Substitutions in a minibinder against a PemK-like protein

Target, a PemK-like protein: MMKPSSWEIWDAKVAFEDDPHTLKRRPVLVISPKDIFILSLKITSHEPRKMYPGEYQIKKWREAGLNKPSTVRCSKRLNLIESDFIKKRGKLQVIDMIEVRNILHEIKSKKL

Starting binder, 63 residues: MRRLRLTRRHRRLLRELLRHEQNEDLAGYVAEAARRMPSEEAGVRAIRRILRAARQADARDEY

The site is rich in positive charge. The end of the binder's first helix and the following loop meet target Ser75, Lys76 and Arg77. Its second and third helices lie against target Tyr52, Pro53 and the stretch from Ile107 to Leu112, while its tail reaches target Arg26, Lys42 and a patch around Pro27 and Thr44. All structures and effects on binding described here are computed, and none has been tested by experiment.

1. What do Gln22Asp, Asp61Trp and Tyr63Glu do together? Binder Gln22 rests on target Arg77, Asp61 forms salt bridges with target Arg26 and Lys42, and Tyr63 lies on the target's Pro27 patch. Result: The mutant is predicted to bind far more weakly than the starting design, with no reliable placement on the target. Losing both a charge pair and an aromatic ring from the tail may be responsible.

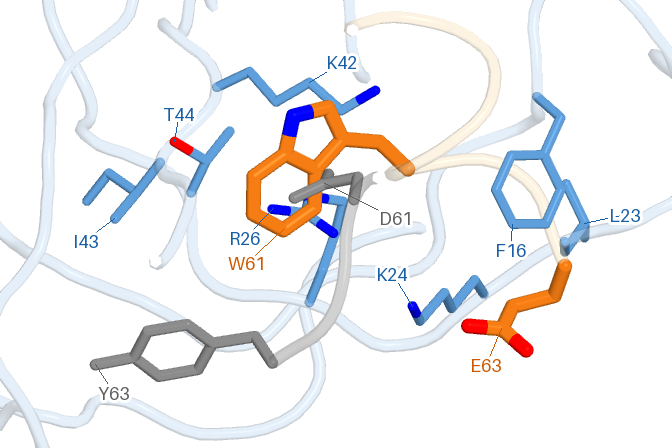
Asp61Trp and Tyr63Glu overlaid on the earlier pose near target Lys24, Arg26, Lys42 and Thr44, with old side chains gray, new ones orange and target residues blue. These views use one predicted model apiece and draw its polar contacts as dashes; the text goes by what most predictions agree on, which may be fewer bonds.

2. How does the binder fare with Leu17Val, Gln22Asp and Ala57Asp? Its Leu17 has no stable contact, Gln22 lies against target Arg77, and Ala57 against target Arg73. Result: The calculation strongly disfavors this mutant and finds no dependable pose. Aspartate might seem suited to nearby arginines, but it and valine are both poorer helix formers than the residues they replace at 57 and 17.

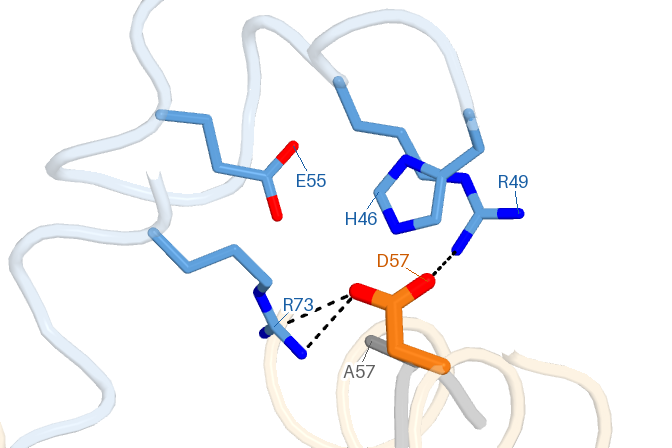
Ala57Asp beside target His46, Arg49, Glu55 and Arg73.

3. What follows from Gln22Arg, Ala53Gly and Asp61Phe? Binder Gln22 touches target Arg77, Ala53 touches target Met51 and hydrogen-bonds through its backbone to target Arg49, and Asp61 pairs with target Arg26 and Lys42. Result: Predicted binding is greatly reduced, and the pose is uncertain. Adding a positive charge and removing a negative one plausibly suits this basic surface poorly, and glycine may loosen the helix.

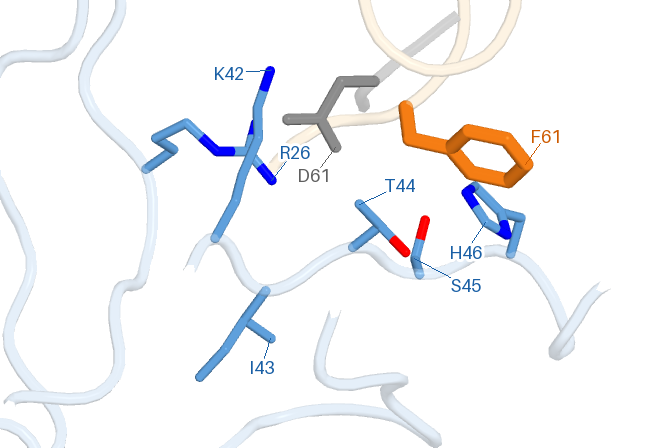
Asp61Phe overlaid on the earlier pose near target Arg26, Lys42 and Thr44.

4. What is the effect of Leu26Phe with Arg60Glu? Binder Leu26 sits on target Pro53 and Ser75, while Arg60 has no lasting partner. Result: This mutant outperforms the start by a wide margin in silico and becomes the best design so far. Phe26 keeps the leucine's contacts and also reaches target Tyr52 and Ile107, while Glu60 only grazes target His46. The ring probably fills a hydrophobic hollow more fully and the charge reversal may suit the basic site, but their contributions cannot be separated.

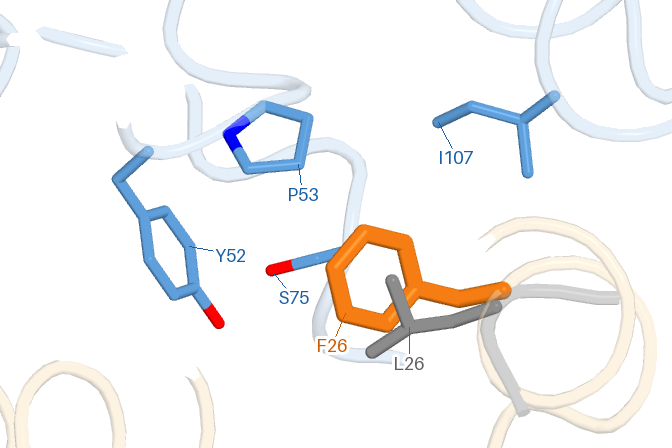
Leu26Phe among target Tyr52, Pro53, Ser75 and Ile107.

5. How do Ala34Val and Glu60Arg compare with the new design? Binder Ala34 makes no steady contact, and Glu60 just brushes target His46. Result: The mutant is far inferior by the score. The restored Arg60 sits near target Arg49, where like charges should repel. Val34 gains no partner, and binder Glu32 and Arg36 lose contact with the target's C-terminal end, so a disturbed second helix may also contribute.

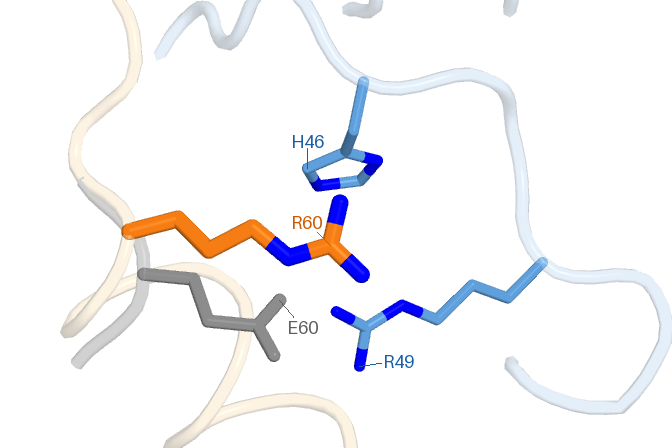
Glu60Arg near target His46 and Arg49.

6. What happens with Glu24Tyr and Arg36Glu? Binder Glu24 lies at the fringe of target Arg77, and Arg36 leans on target Leu112. Result: A large drop in binding is predicted. Glu36 still touches that leucine, but Tyr24 finds no stable partner and binder Asn23 loses its hydrogen bond to target Arg77. Removing an acid near that arginine is one possible cause.

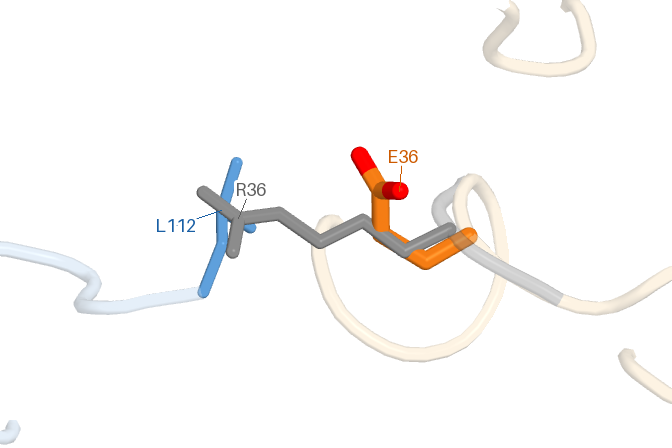
Arg36Glu beside target Leu112.

7. What comes of Asp58Ser and Glu60Tyr? Binder Asp58, though close to the acidic target Glu17, forms salt bridges with target Lys42, Arg73 and Lys76, while Glu60 skims target His46. Result: The mutant underperforms badly in silico. Ser58 hydrogen-bonds to target Asp18 and Tyr60 settles against target His46 and Arg49, but these neutral contacts probably cannot replace a carboxylate set among basic side chains.

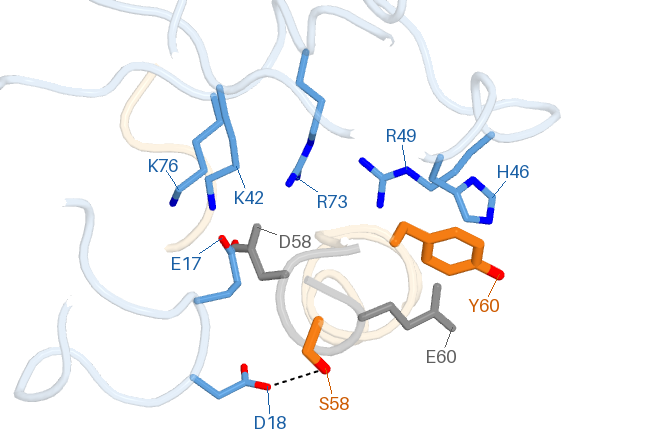
Asp58Ser and Glu60Tyr with target Asp18, Lys42, His46, Arg49, Arg73 and Lys76.

8. What do Glu21Gln, Tyr29Asp and Asp61Ala do? Binder Glu21 pairs with target Arg73 and hydrogen-bonds to target Ser75, Tyr29 covers target Pro53, Ile107 and Leu112, and Asp61 pairs with target Arg26. Result: Binding is predicted to be much weaker, and no convincing complex emerges. Charge pairs and a broad nonpolar contact are removed at once, so no single substitution can be blamed.

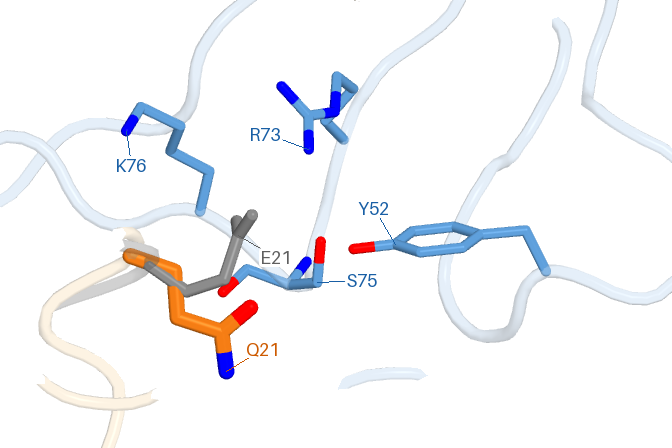
Glu21Gln overlaid on the earlier pose near target Tyr52, Arg73, Ser75 and Lys76.

9. What does Glu24Arg do alone? Binder Glu24 makes only glancing contact with target Arg77. Result: The calculation disfavors the mutant. Arg24 has no steady partner. Since tyrosine here also belonged to a poorer mutant, the negative charge probably helps near the target's arginine even without close contact.

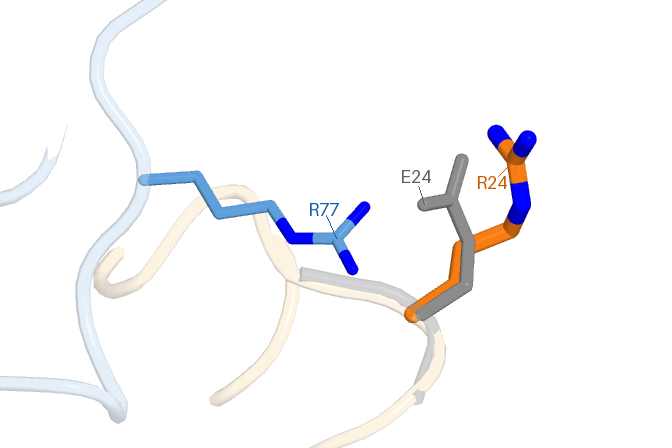
Glu24Arg near target Arg77.

10. How does the pair Glu21Tyr and Tyr63Phe fare? Binder Glu21 engages target Arg73, Ser75, Lys76 and Arg77, while Tyr63 lies on the target's Pro27 patch and hydrogen-bonds to target Ser70. Result: Predicted binding falls sharply, with no trustworthy pose. Phenylalanine lacks only the hydroxyl, whereas tyrosine at 21 removes a charge and adds bulk. The latter looks more disruptive, though neither is tested alone.

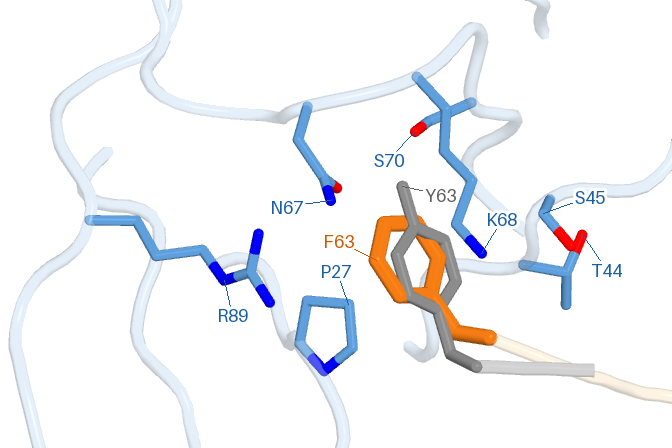
Tyr63Phe with target Pro27, Thr44, Ser45, Lys68 and Ser70.

11. What is the effect of His20Gln? Binder His20 hydrogen-bonds through its backbone to target Lys76. Result: The mutant is predicted to bind more tightly and becomes the best design so far. Gln20 makes the same backbone bond, so the contacts do not explain the gain. Glutamine's greater preference for helices may play a part.

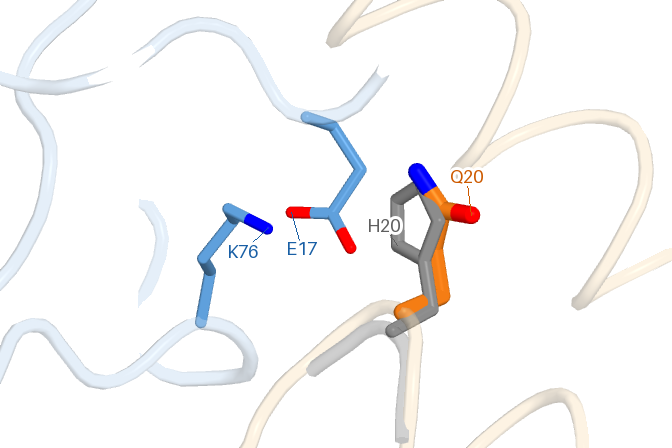
His20Gln near target Glu17 and Lys76.

12. What follows from Ala33Arg, Arg49Glu and Arg52Glu? Binder Ala33 touches target Leu112, binder Arg49 lies on target Met51 and hydrogen-bonds to its backbone, and binder Arg52 has no regular partner. Result: The mutant is superior by the score, and all three substitutions are carried forward. Arg33 extends to target Pro53, while Glu49 nearly lets go of target Met51 and Glu52 has no stable contact. Binder Glu60 now forms a salt bridge with target Arg49. A more negative third helix may suit the basic target, though no substitution is isolated.

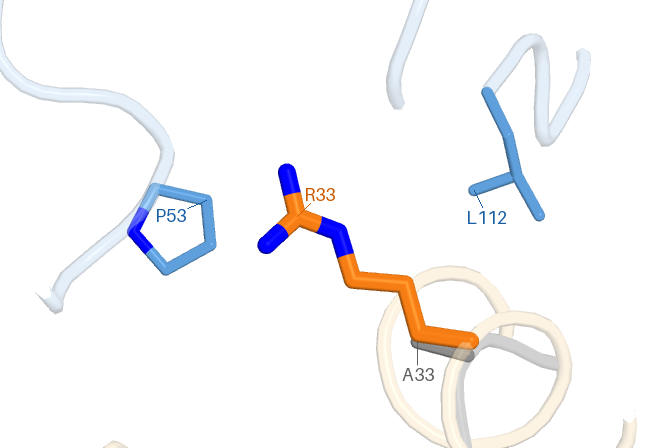
Ala33Arg beside target Pro53 and Leu112.

13. What does Arg19Tyr do? Binder Arg19 only just reaches target Glu17. Result: Predicted binding is essentially unchanged, and the best design so far keeps its arginine. Tyr19 makes no lasting contact, which suggests that this position contributes little to the interface.

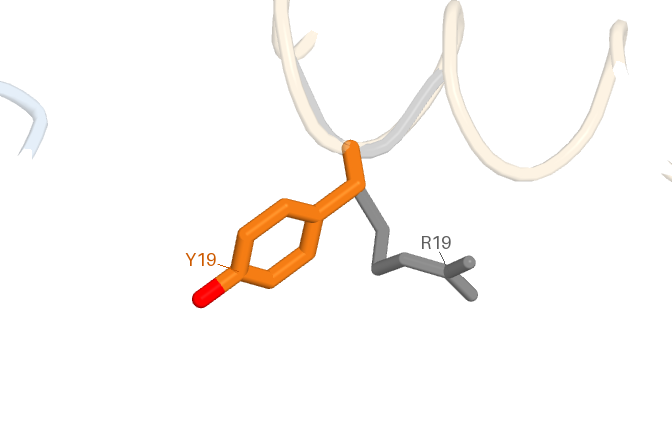
Arg19Tyr, with no target residue close enough to be drawn.

14. How do Glu21Asp and Phe26Gln fare? Binder Glu21 pairs with target Arg73 and hydrogen-bonds to target Tyr52 and Ser75, while Phe26 nestles among target Tyr52, Pro53, Ser75 and Ile107. Result: The mutant underperforms in silico. The shorter Asp21 keeps the bond to target Tyr52 but pairs with target Lys76 in place of Arg73, and Gln26 touches only target Ser75. Shorter reach and lost nonpolar packing could each account for the decline.

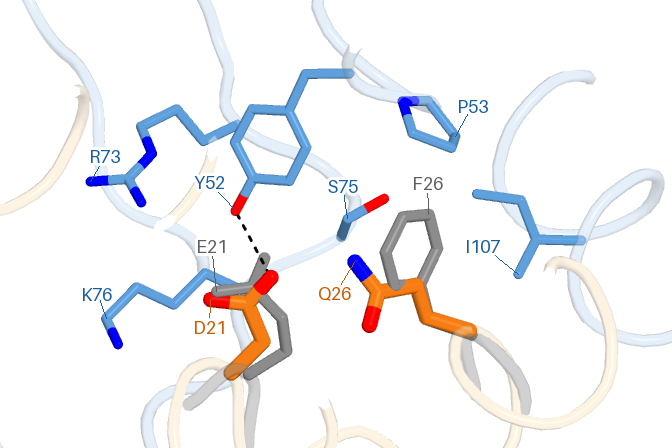
Glu21Asp and Phe26Gln among target Tyr52, Pro53, Arg73, Ser75, Lys76 and Ile107.

15. What happens with Glu21Pro and Asp58Asn? Both binder acids form salt bridges with target Arg73, and Asp58 also pairs with target Lys42 and Lys76. Result: The mutant is strongly disfavored by the calculation. The binder shifts, leaving Pro21 in faint contact with target Arg77 and Asn58 hydrogen-bonded to target Asp18. The basic cluster loses these acidic partners, and proline cannot donate a backbone hydrogen bond, which together probably explain the shift.

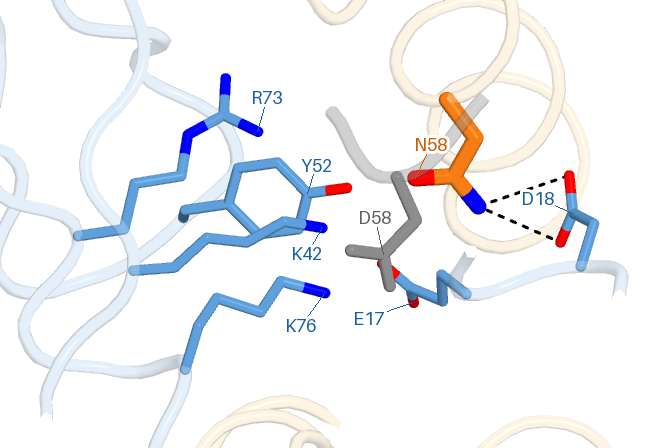
Asp58Asn with target Glu17, Asp18, Lys42, Arg73 and Lys76.

16. What does Asn23Lys do alone? Binder Asn23, in the loop after the first helix, hydrogen-bonds to target Arg77 and the backbone of target Ser75. Result: This mutant is predicted to bind far more weakly and cannot be placed with confidence. The short amide seems closely fitted to this spot, whereas lysine would bring a long, positive side chain up to target Lys76 and Arg77.

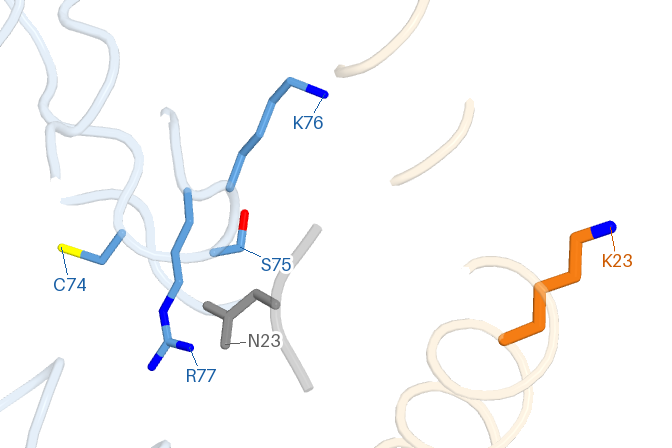
Asn23Lys overlaid on the earlier pose near target Cys74, Ser75, Lys76 and Arg77.

17. What comes of Gln22Gly and Arg33Gly? Binder Gln22 now only grazes target Arg77, and Arg33 rests on target Pro53 and Leu112. Result: The mutant is about level by the score and is not carried forward. The glycines make only marginal contact, at 22 with target Arg77 and at 33 with target Leu112. Neither original side chain appears essential, which hints that the earlier gain accompanying Ala33Arg owed more to the two glutamates.

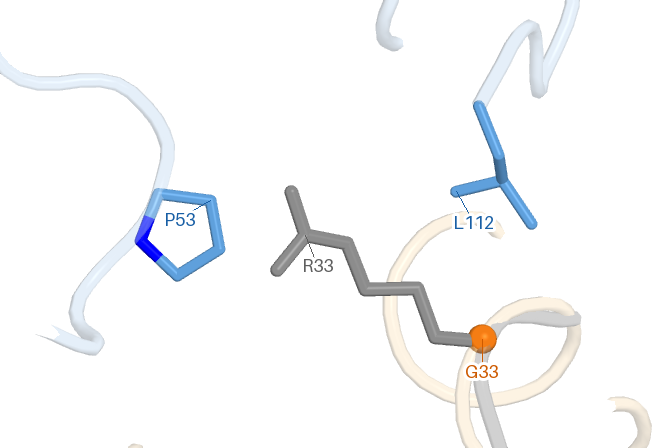
Arg33Gly beside target Pro53 and Leu112.

18. What is the effect of Tyr63Leu? Binder Tyr63 lies against target Pro27, Thr44, Ser45, Leu66 and Lys68, and hydrogen-bonds to the backbone of target Asn67. Result: Predicted binding is greatly reduced. Leu63 stays in the patch and adds target Ile43, but loses target Leu66 and the hydrogen bond. Hydrophobicity alone seems insufficient here, where tyrosine offers both a flat ring and a polar tip.

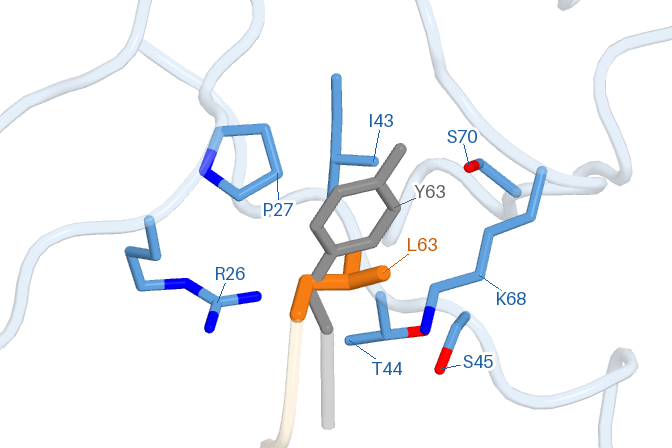
Tyr63Leu among target Pro27, Ile43, Thr44, Ser45 and Lys68.

19. How does the binder fare with Gly28Tyr, Asp61Thr and Tyr63Thr? Its Gly28 hardly reaches target Lys110, Asp61 pairs with target Lys24, Arg26 and Lys42, and Tyr63 occupies the target's Pro27 patch. Result: The mutant is far inferior by the score. Tyr28 gains contact with target Lys110, but Thr61 merely brushes target Lys24 and Thr63 is left with a hydrogen bond to target Lys68. The loss of the tail's salt bridges and ring packing likely outweighs the new contact.

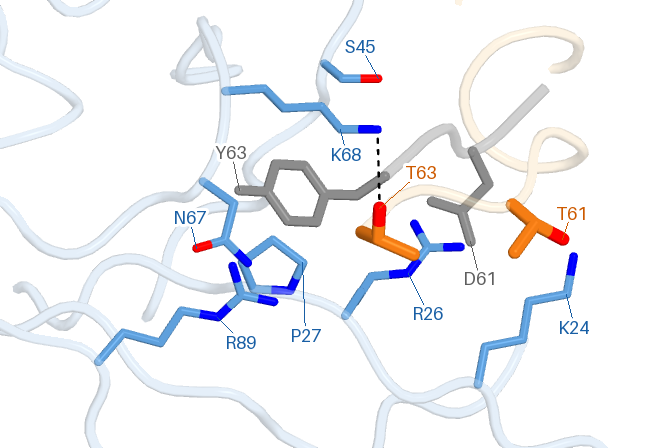
Asp61Thr and Tyr63Thr near target Lys24, Arg26, Pro27, Ser45 and Lys68.

The best design overall is mutant 12, which carries His20Gln, Leu26Phe, Ala33Arg, Arg49Glu, Arg52Glu and Arg60Glu. It is predicted to bind far more tightly than the starting design, through a confidently modeled interface.

Final sequence: MRRLRLTRRHRRLLRELLRQEQNEDFAGYVAERARRMPSEEAGVRAIREILEAARQADAEDEY

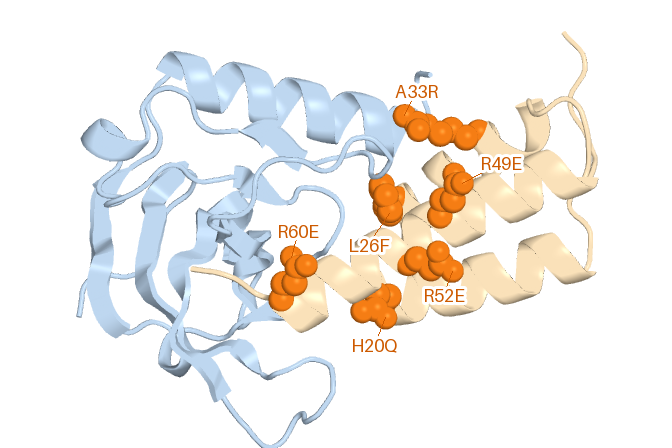
The whole final complex, with the target pale blue, the binder pale orange and side chains that differ from the start shown as orange spheres.

The predictions favor a binder that meets this target's basic residues with acids. Binder Glu21 and Asp58 serve the target's Lys42, Arg73 and Lys76 cluster, Glu24 and Asp25 face target Arg77, Glu60 pairs with target Arg49, and Asp61 with target Lys24, Arg26 and Lys42. They also favor aromatic rings at binder Phe26 and Tyr29, against the target surface around Pro53 and Ile107, and at Tyr63 in the target's Pro27 patch. The short amide of binder Asn23 and glutamine at 20 are preferred too. Single substitutions support positions 20, 23, 24 and 63, while the case for the others rests on contacts and combined changes.

Binder positions 19, 22 and 33 appear more forgiving, although mutants with a charge at 22 fare poorly in combination with other changes. The calculations argue against positive side chains at 23, 24 or 60, against neutralizing the acids at 21, 58 or 61, and against trading the interface rings for smaller side chains.